# Point mutations in a minibinder directed at an Aeromonas transcriptional regulator

The target is a transcriptional regulator from Aeromonas.

Target sequence: MQNEQADPRKGFSIRLNDALSAIGWPERGRAAKIRERLPGSISEIAIRKWLVGEGYPETERVVMLAKIARVSVDYLLTGTPVSERERTLSQQELIRAVERVIQFSACDFLDPQIKLDLRVVGTELLKRI

Starting binder sequence: SLSNKEKIKMIEDVIEEFRLVIYYLLDKIETEPDDEDAEKLYERAMEIMRDLKEVLKEIEKKED

Predicted starting complex, target first:
Amino acid sequence: MQNEQADPRKGFSIRLNDALSAIGWPERGRAAKIRERLPGSISEIAIRKWLVGEGYPETERVVMLAKIARVSVDYLLTGTPVSERERTLSQQELIRAVERVIQFSACDFLDPQIKLDLRVVGTELLKRI
Amino acid sequence: SLSNKEKIKMIEDVIEEFRLVIYYLLDKIETEPDDEDAEKLYERAMEIMRDLKEVLKEIEKKED
């Protein structure tokens, strides 16, 4: 794994700005428009750091940014286009991931509610794939 | 019985697999916005992810 060429903060910044441009956002005022759409109390200063490559948001915020910018989380994190064929979450890879989640739900050290939630979500996902 | 290090490894592995599930659900919501069941599954999956990270944090405390 090489990070020298693609500083995570810089790569994220470039992809976020490109995605916002693609949906028609002007270059000025992006931090304020993002702040309006994010839940909770987040400063424009923190958002501006994400936009200029001086900061990196937590995973939950990356999810919300992907929704705002109309791109996948995987695109923002890695630059991999969602439309990439077999490398983008093939049906078999997704089925295998769900099956492993269900297998994990049998672990005795987990709280019973977590075990139930994993089985319910895993079973519902298998029906939809 | 499983050591705390073994439990940490198992939880980390599942969190990584569950991240793939979350990516799938996000993509489904974006491409099929009328699929209310996908949104409900996504919300539940995010709660599970938070709970798993809390379990990991608790077990990591025991290593200190």

All structures and changes in binding described here are computational predictions, and none has been confirmed by measurement.

1. The first mutant carries Asp37Ile, in the binder's second helix, where the aspartate only grazes target Arg128. It is predicted to match the parent sequence, meaning the best design so far, which here is the starting one. The isoleucine packs against Arg128, but this may merely compensate for losing a negative charge near the arginine. The mutation is not kept.

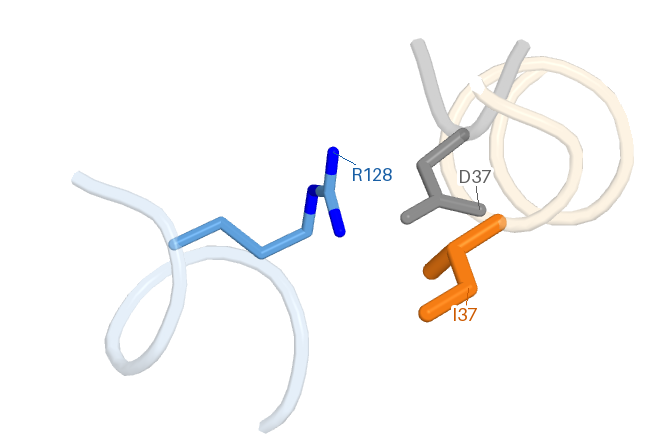
Asp37Ile beside target Arg128, with the old side chain in gray, the new one in orange and the target residue in blue. Each close-up shows one of several predicted models, with close polar atoms joined by dashes; the description keeps to bonds found in a majority of the models.

2. Met10Trp replaces a first-helix methionine that rests on target Phe104 and Phe109. If this mutation is made, binding is likely to be poorer, so Met10 stays. The mutant cannot be placed reliably on the target, and its contacts are unknown. A rigid indole may be too bulky for a space that flexible methionine can adapt to.

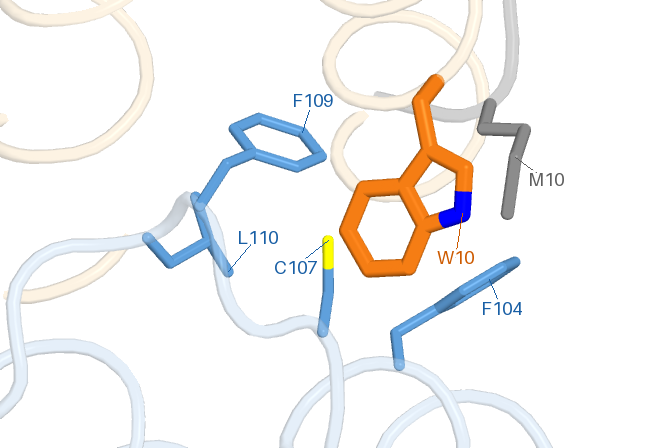
Met10Trp with target Phe104, Cys107, Phe109 and Leu110.

3. Leu41Tyr alters a second-helix leucine that lies against target Glu124. This mutant is expected to bind less avidly than the parent sequence and is set aside. No dependable model of the complex emerges, though the longer, polar-tipped ring plausibly fits badly where the binder meets the target helix.

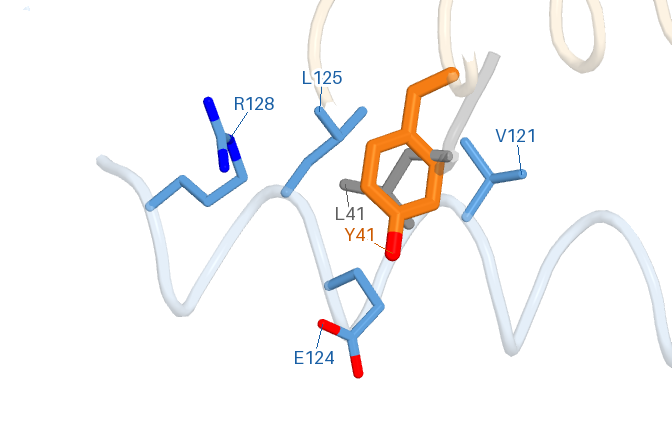
Leu41Tyr with target Val121, Glu124, Leu125 and Arg128.

4. Ile59Leu, late in the second helix, changes a residue that packs against Phe109 in a target loop. In silico, the mutant's affinity is on par with that of the parent sequence. The binder shifts, and the leucine only brushes Phe109, which suggests that close packing at this position is not critical. Ile59 is retained.

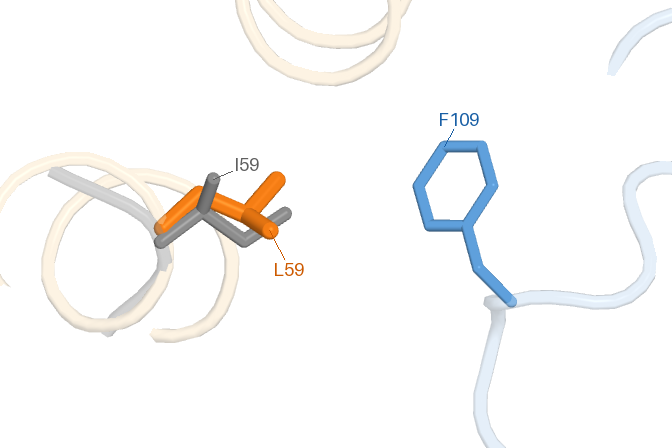
Ile59Leu near target Phe109, with the old binder laid onto the new pose.

5. Asp27Ala removes a first-helix carboxylate that has no persistent contact with the target. The binder with this mutation is computed to match the parent sequence, which stays unchanged. Although the binder repositions, the alanine finds no steady partner either, so there is probably little at this site to gain or lose.

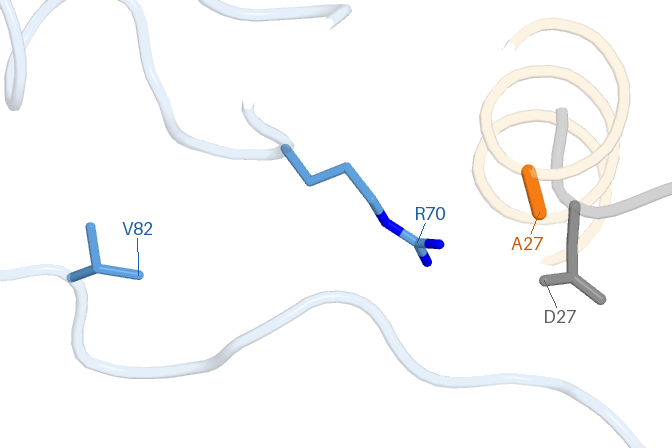
Asp27Ala with target Arg70 and Val82.

6. Leu26Arg puts a charge at the neighboring binder position, where leucine also lacks a stable target contact. With this mutation, predicted binding is comparable to that of the parent sequence. The binder moves and the arginine skims target Asp18 and Tyr75, apparently too lightly to matter. Leu26 remains.

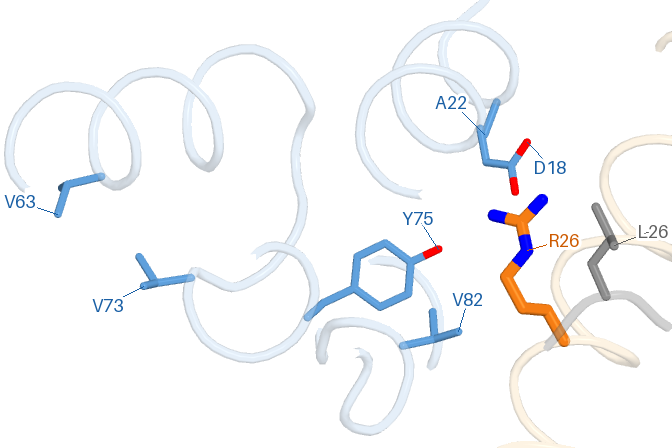
Leu26Arg with target residues including Asp18, Val73 and Tyr75.

7. Lys28Ile replaces a first-helix lysine that sits near another positive charge, target Arg128. The mutant is expected to bind about as avidly as the parent sequence and is not carried forward. The isoleucine makes slight contact with Arg128, while binder Tyr24 gains packing against target Ile129. The repulsion it removes may have been weak, as is common between flexible side chains in water.

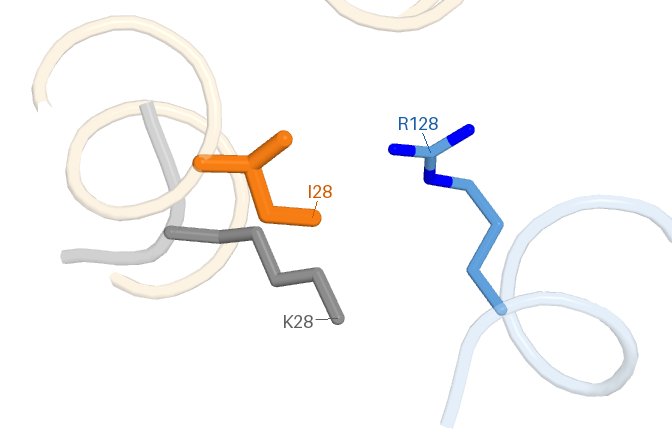
Lys28Ile beside target Arg128.

8. Arg19Asp reverses the charge of a first-helix residue in marginal contact with target Thr59. Computed affinity is about level with that of the parent sequence, and Arg19 is kept. The binder settles differently, leaving the aspartate without a lasting partner. Tolerance of the reversal suggests that this charge contributes little in the present background.

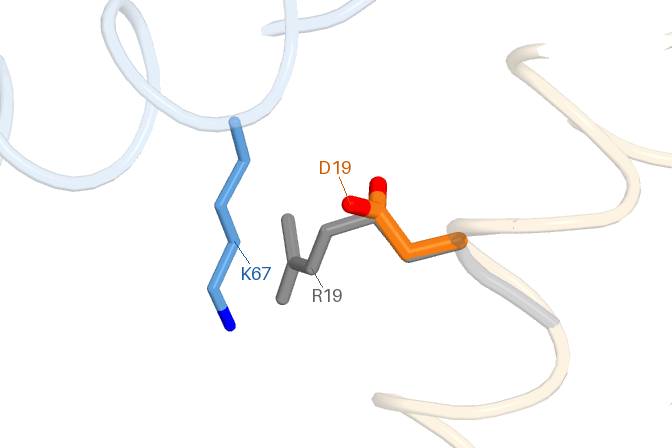
Arg19Asp near target Lys67, with the old binder laid onto the new pose.

9. Glu17Tyr changes a first-helix glutamate that packs against target Ala97 and Arg100 and forms a salt bridge with the latter. In the predictions, the binder with Glu17Tyr matches the parent sequence. The tyrosine preserves the packing and hydrogen-bonds to Arg100, so one polar interaction seems to stand in for another. The parent sequence keeps Glu17.

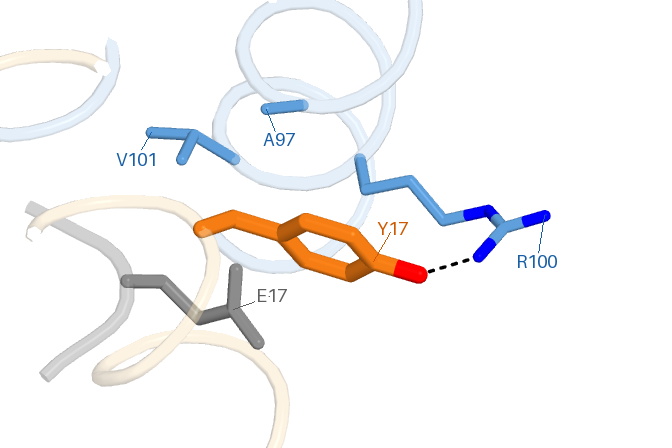
Glu17Tyr with target Ala97, Arg100 and Val101.

10. Ile48Leu moves the branch point of a second-helix side chain seated against target Asp117, Leu118 and Val121. If this mutation is made, binding is predicted to be better, and the mutant becomes the parent sequence. Leucine keeps the same partners, but the binder shifts, so that its Val21, Tyr24 and Leu41 gain packing against target Val98, Ile129 and Leu125, respectively. Binder Tyr24 leaves target Leu125, and binder Arg44 loses its salt bridge to target Asp117 and its packing against Val121. The shape of leucine probably lets both helices settle more favorably on the target's nonpolar surface.

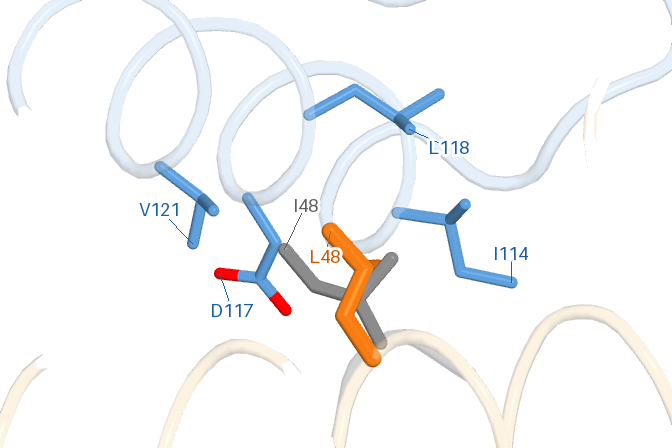
Ile48Leu with target Ile114, Asp117, Leu118 and Val121.

11. Arg44Lys shortens a second-helix residue that now only grazes target Val120 and Val121. The mutant is expected to bind as avidly as the parent sequence and is not adopted. Lysine retains the charge and a faint contact with Val121, consistent with a conservative change at a peripheral position.

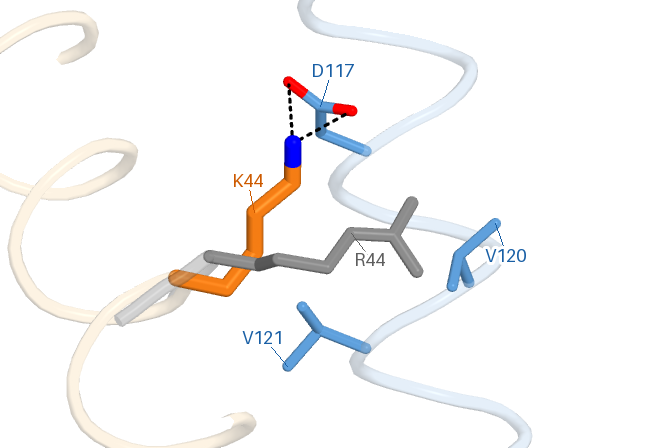
Arg44Lys with target Asp117, Val120 and Val121.

12. Leu48Gly removes the binder side chain that meets target Asp117, Leu118 and Val121. In silico, affinity declines steeply relative to the parent sequence, so Leu48 stays. No trustworthy bound arrangement is obtained. Glycine presumably leaves a gap in the interface, and its flexibility may also destabilize the second helix.

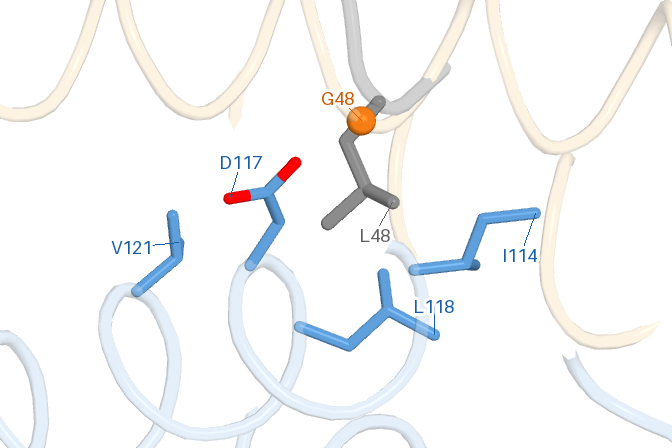
Leu48Gly with target Ile114, Asp117, Leu118 and Val121.

13. Thr31Glu lies toward the end of the first helix, where threonine makes no sustained target contact. The binder with this mutation is predicted to outbind the parent sequence by a wide margin, and takes its place. The glutamate has no steady partner either, although binder Arg19 now packs against target Thr80. These contacts do not explain so large a gain. Glutamate's greater helix propensity or a long-range electrostatic effect might contribute.

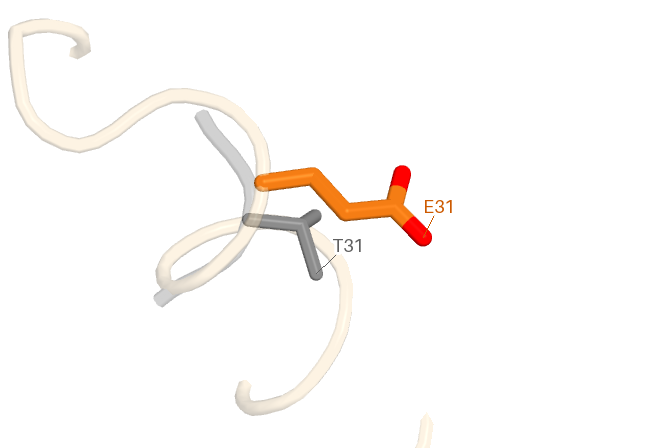
Thr31Glu, with no target residue close enough to be drawn.

14. Leu48Met substitutes an unbranched side chain for the binder leucine lying against target Asp117, Leu118 and Val121. With this mutation, binding is expected to be far poorer, and leucine is retained. Methionine still meets Asp117 and Leu118 but no longer packs against Val121. As the binder shifts, its Glu17 and Leu52 gain packing against target Arg100 and Leu118, respectively, while its Val21 loses target Ala97 and Val98 and its Arg19 loses target Thr80. Since isoleucine, glycine and methionine all fare worse than leucine, the site seems to select for shape as well as hydrophobicity.

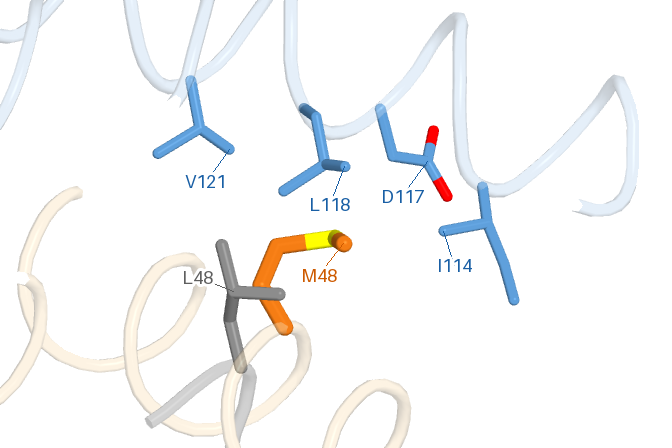
Leu48Met with target Ile114, Asp117, Leu118 and Val121.

15. Asp37Ile is now made in the Thr31Glu/Ile48Leu background, where the binder aspartate again lightly touches target Arg128. The mutant is predicted to bind much less avidly than the parent sequence and is discarded. Isoleucine packs against Arg128 as before, but the binder moves, separating its Arg19 from target Thr80 and its Val21 from target Ala97. The local contact cannot account for the contrast with the first mutant, and the cost appears to depend on the rest of the sequence.

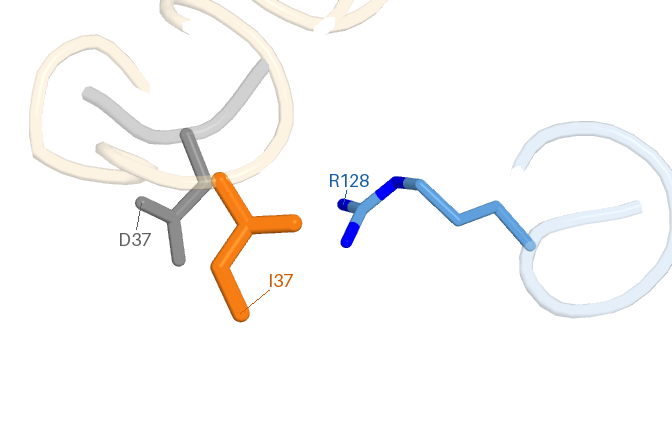
Asp37Ile beside target Arg128.

16. Asp51Tyr replaces a second-helix aspartate that packs against target Ile114 and lies near the like charge of target Asp117. Computed affinity falls far below that of the parent sequence, which keeps Asp51. Tyrosine maintains the Ile114 contact and removes the charge pairing, but the binder repositions. Its Glu17 and Phe18 gain packing against target Arg100 and Leu118, respectively, whereas its Val21 parts from target Ala97 and Val98 and its Arg19 from target Thr80. The losses mirror those of Leu48Met, suggesting that the large ring pushes the binder into a similarly unfavorable placement.

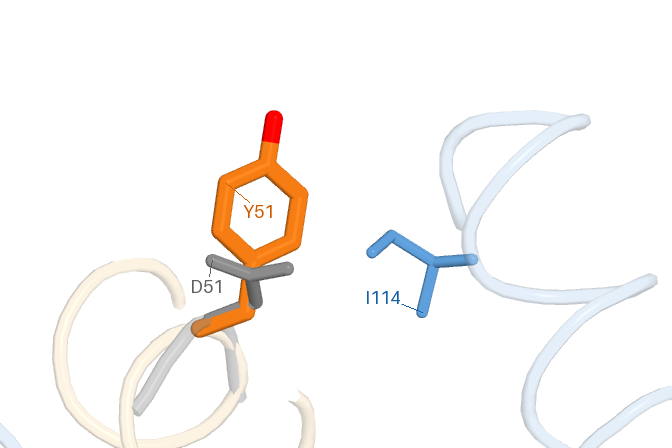
Asp51Tyr near target Ile114, with the old binder laid onto the new pose.

17. Tyr24Trp enlarges a first-helix aromatic residue that rests on target Leu94 and Ile129. The binder with this mutation is predicted to outbind the parent sequence, and the mutation is kept. Tryptophan holds both contacts and also packs against target Arg128, so its broader ring probably covers this patch more fully. Binder Arg19 and Val21 lose their packing against target Thr80 and Ala97 here too, which argues that those losses alone do not explain the preceding declines.

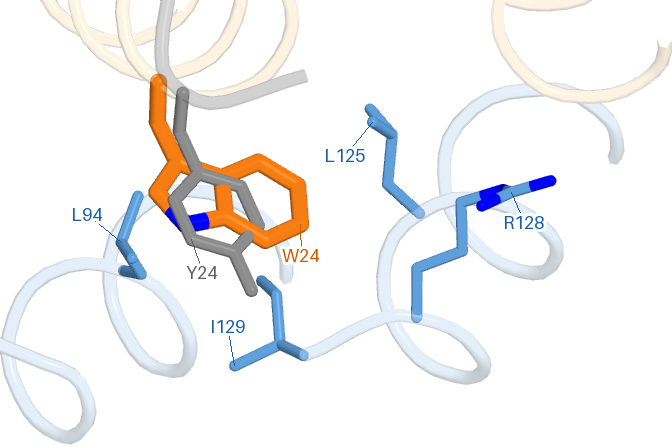
Tyr24Trp with target Leu94, Leu125, Arg128 and Ile129.

The best design overall is Tyr24Trp/Thr31Glu/Ile48Leu. It is predicted to bind far better than the starting design, and its interface is modelled with confidence.

Final binder sequence: SLSNKEKIKMIEDVIEEFRLVIYWLLDKIEEEPDDEDAEKLYERAMELMRDLKEVLKEIEKKED

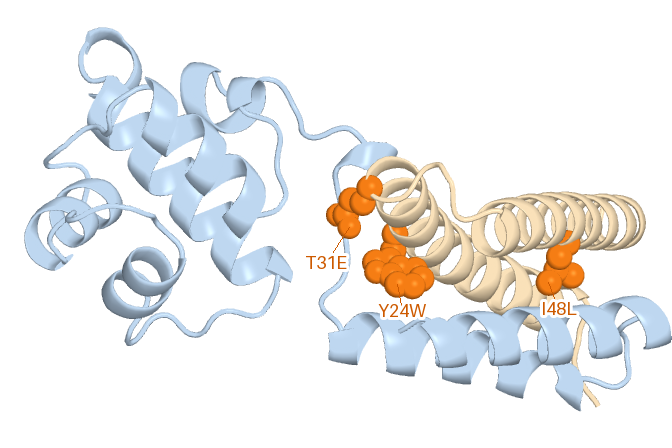
The whole final complex, with the target in pale blue, the binder in pale orange and the side chains that differ from the start as orange spheres.

The predictions favor a binder whose two helices present a closely fitted, largely nonpolar face to this target. At one end, binder Leu2, Lys7, Met10, Ile11, Val14 and Ile59 gather around target Phe104 and Phe109. In the middle, binder Phe18, Val21, Leu41 and Leu48 cover target Val98, Val101, Leu118, Val121 and Leu125, and leucine is the preferred residue among those tried at position 48. At the other end, binder Leu20 meets target Leu89, and a broad aromatic ring at position 24 spans target Leu94, Arg128 and Ile129. Several of these positions were never varied, so their roles rest on the modelled structure alone.

Around this face, binder Glu17, Arg19 and Asp35 form modelled salt bridges with target Arg100, Glu84 and Arg128, respectively, although none is shown to be essential. The predictions also favor glutamate at binder position 31, despite its lack of steady contact, and, in that background, aspartate over the larger residues tried at positions 37 and 51. They disfavor tryptophan at position 10, tyrosine at 41, and glycine or methionine at 48. Removing a like-charge pairing or adding an isolated contact does not reliably improve predicted binding, and a mutation tolerated in one parent sequence can be costly in another.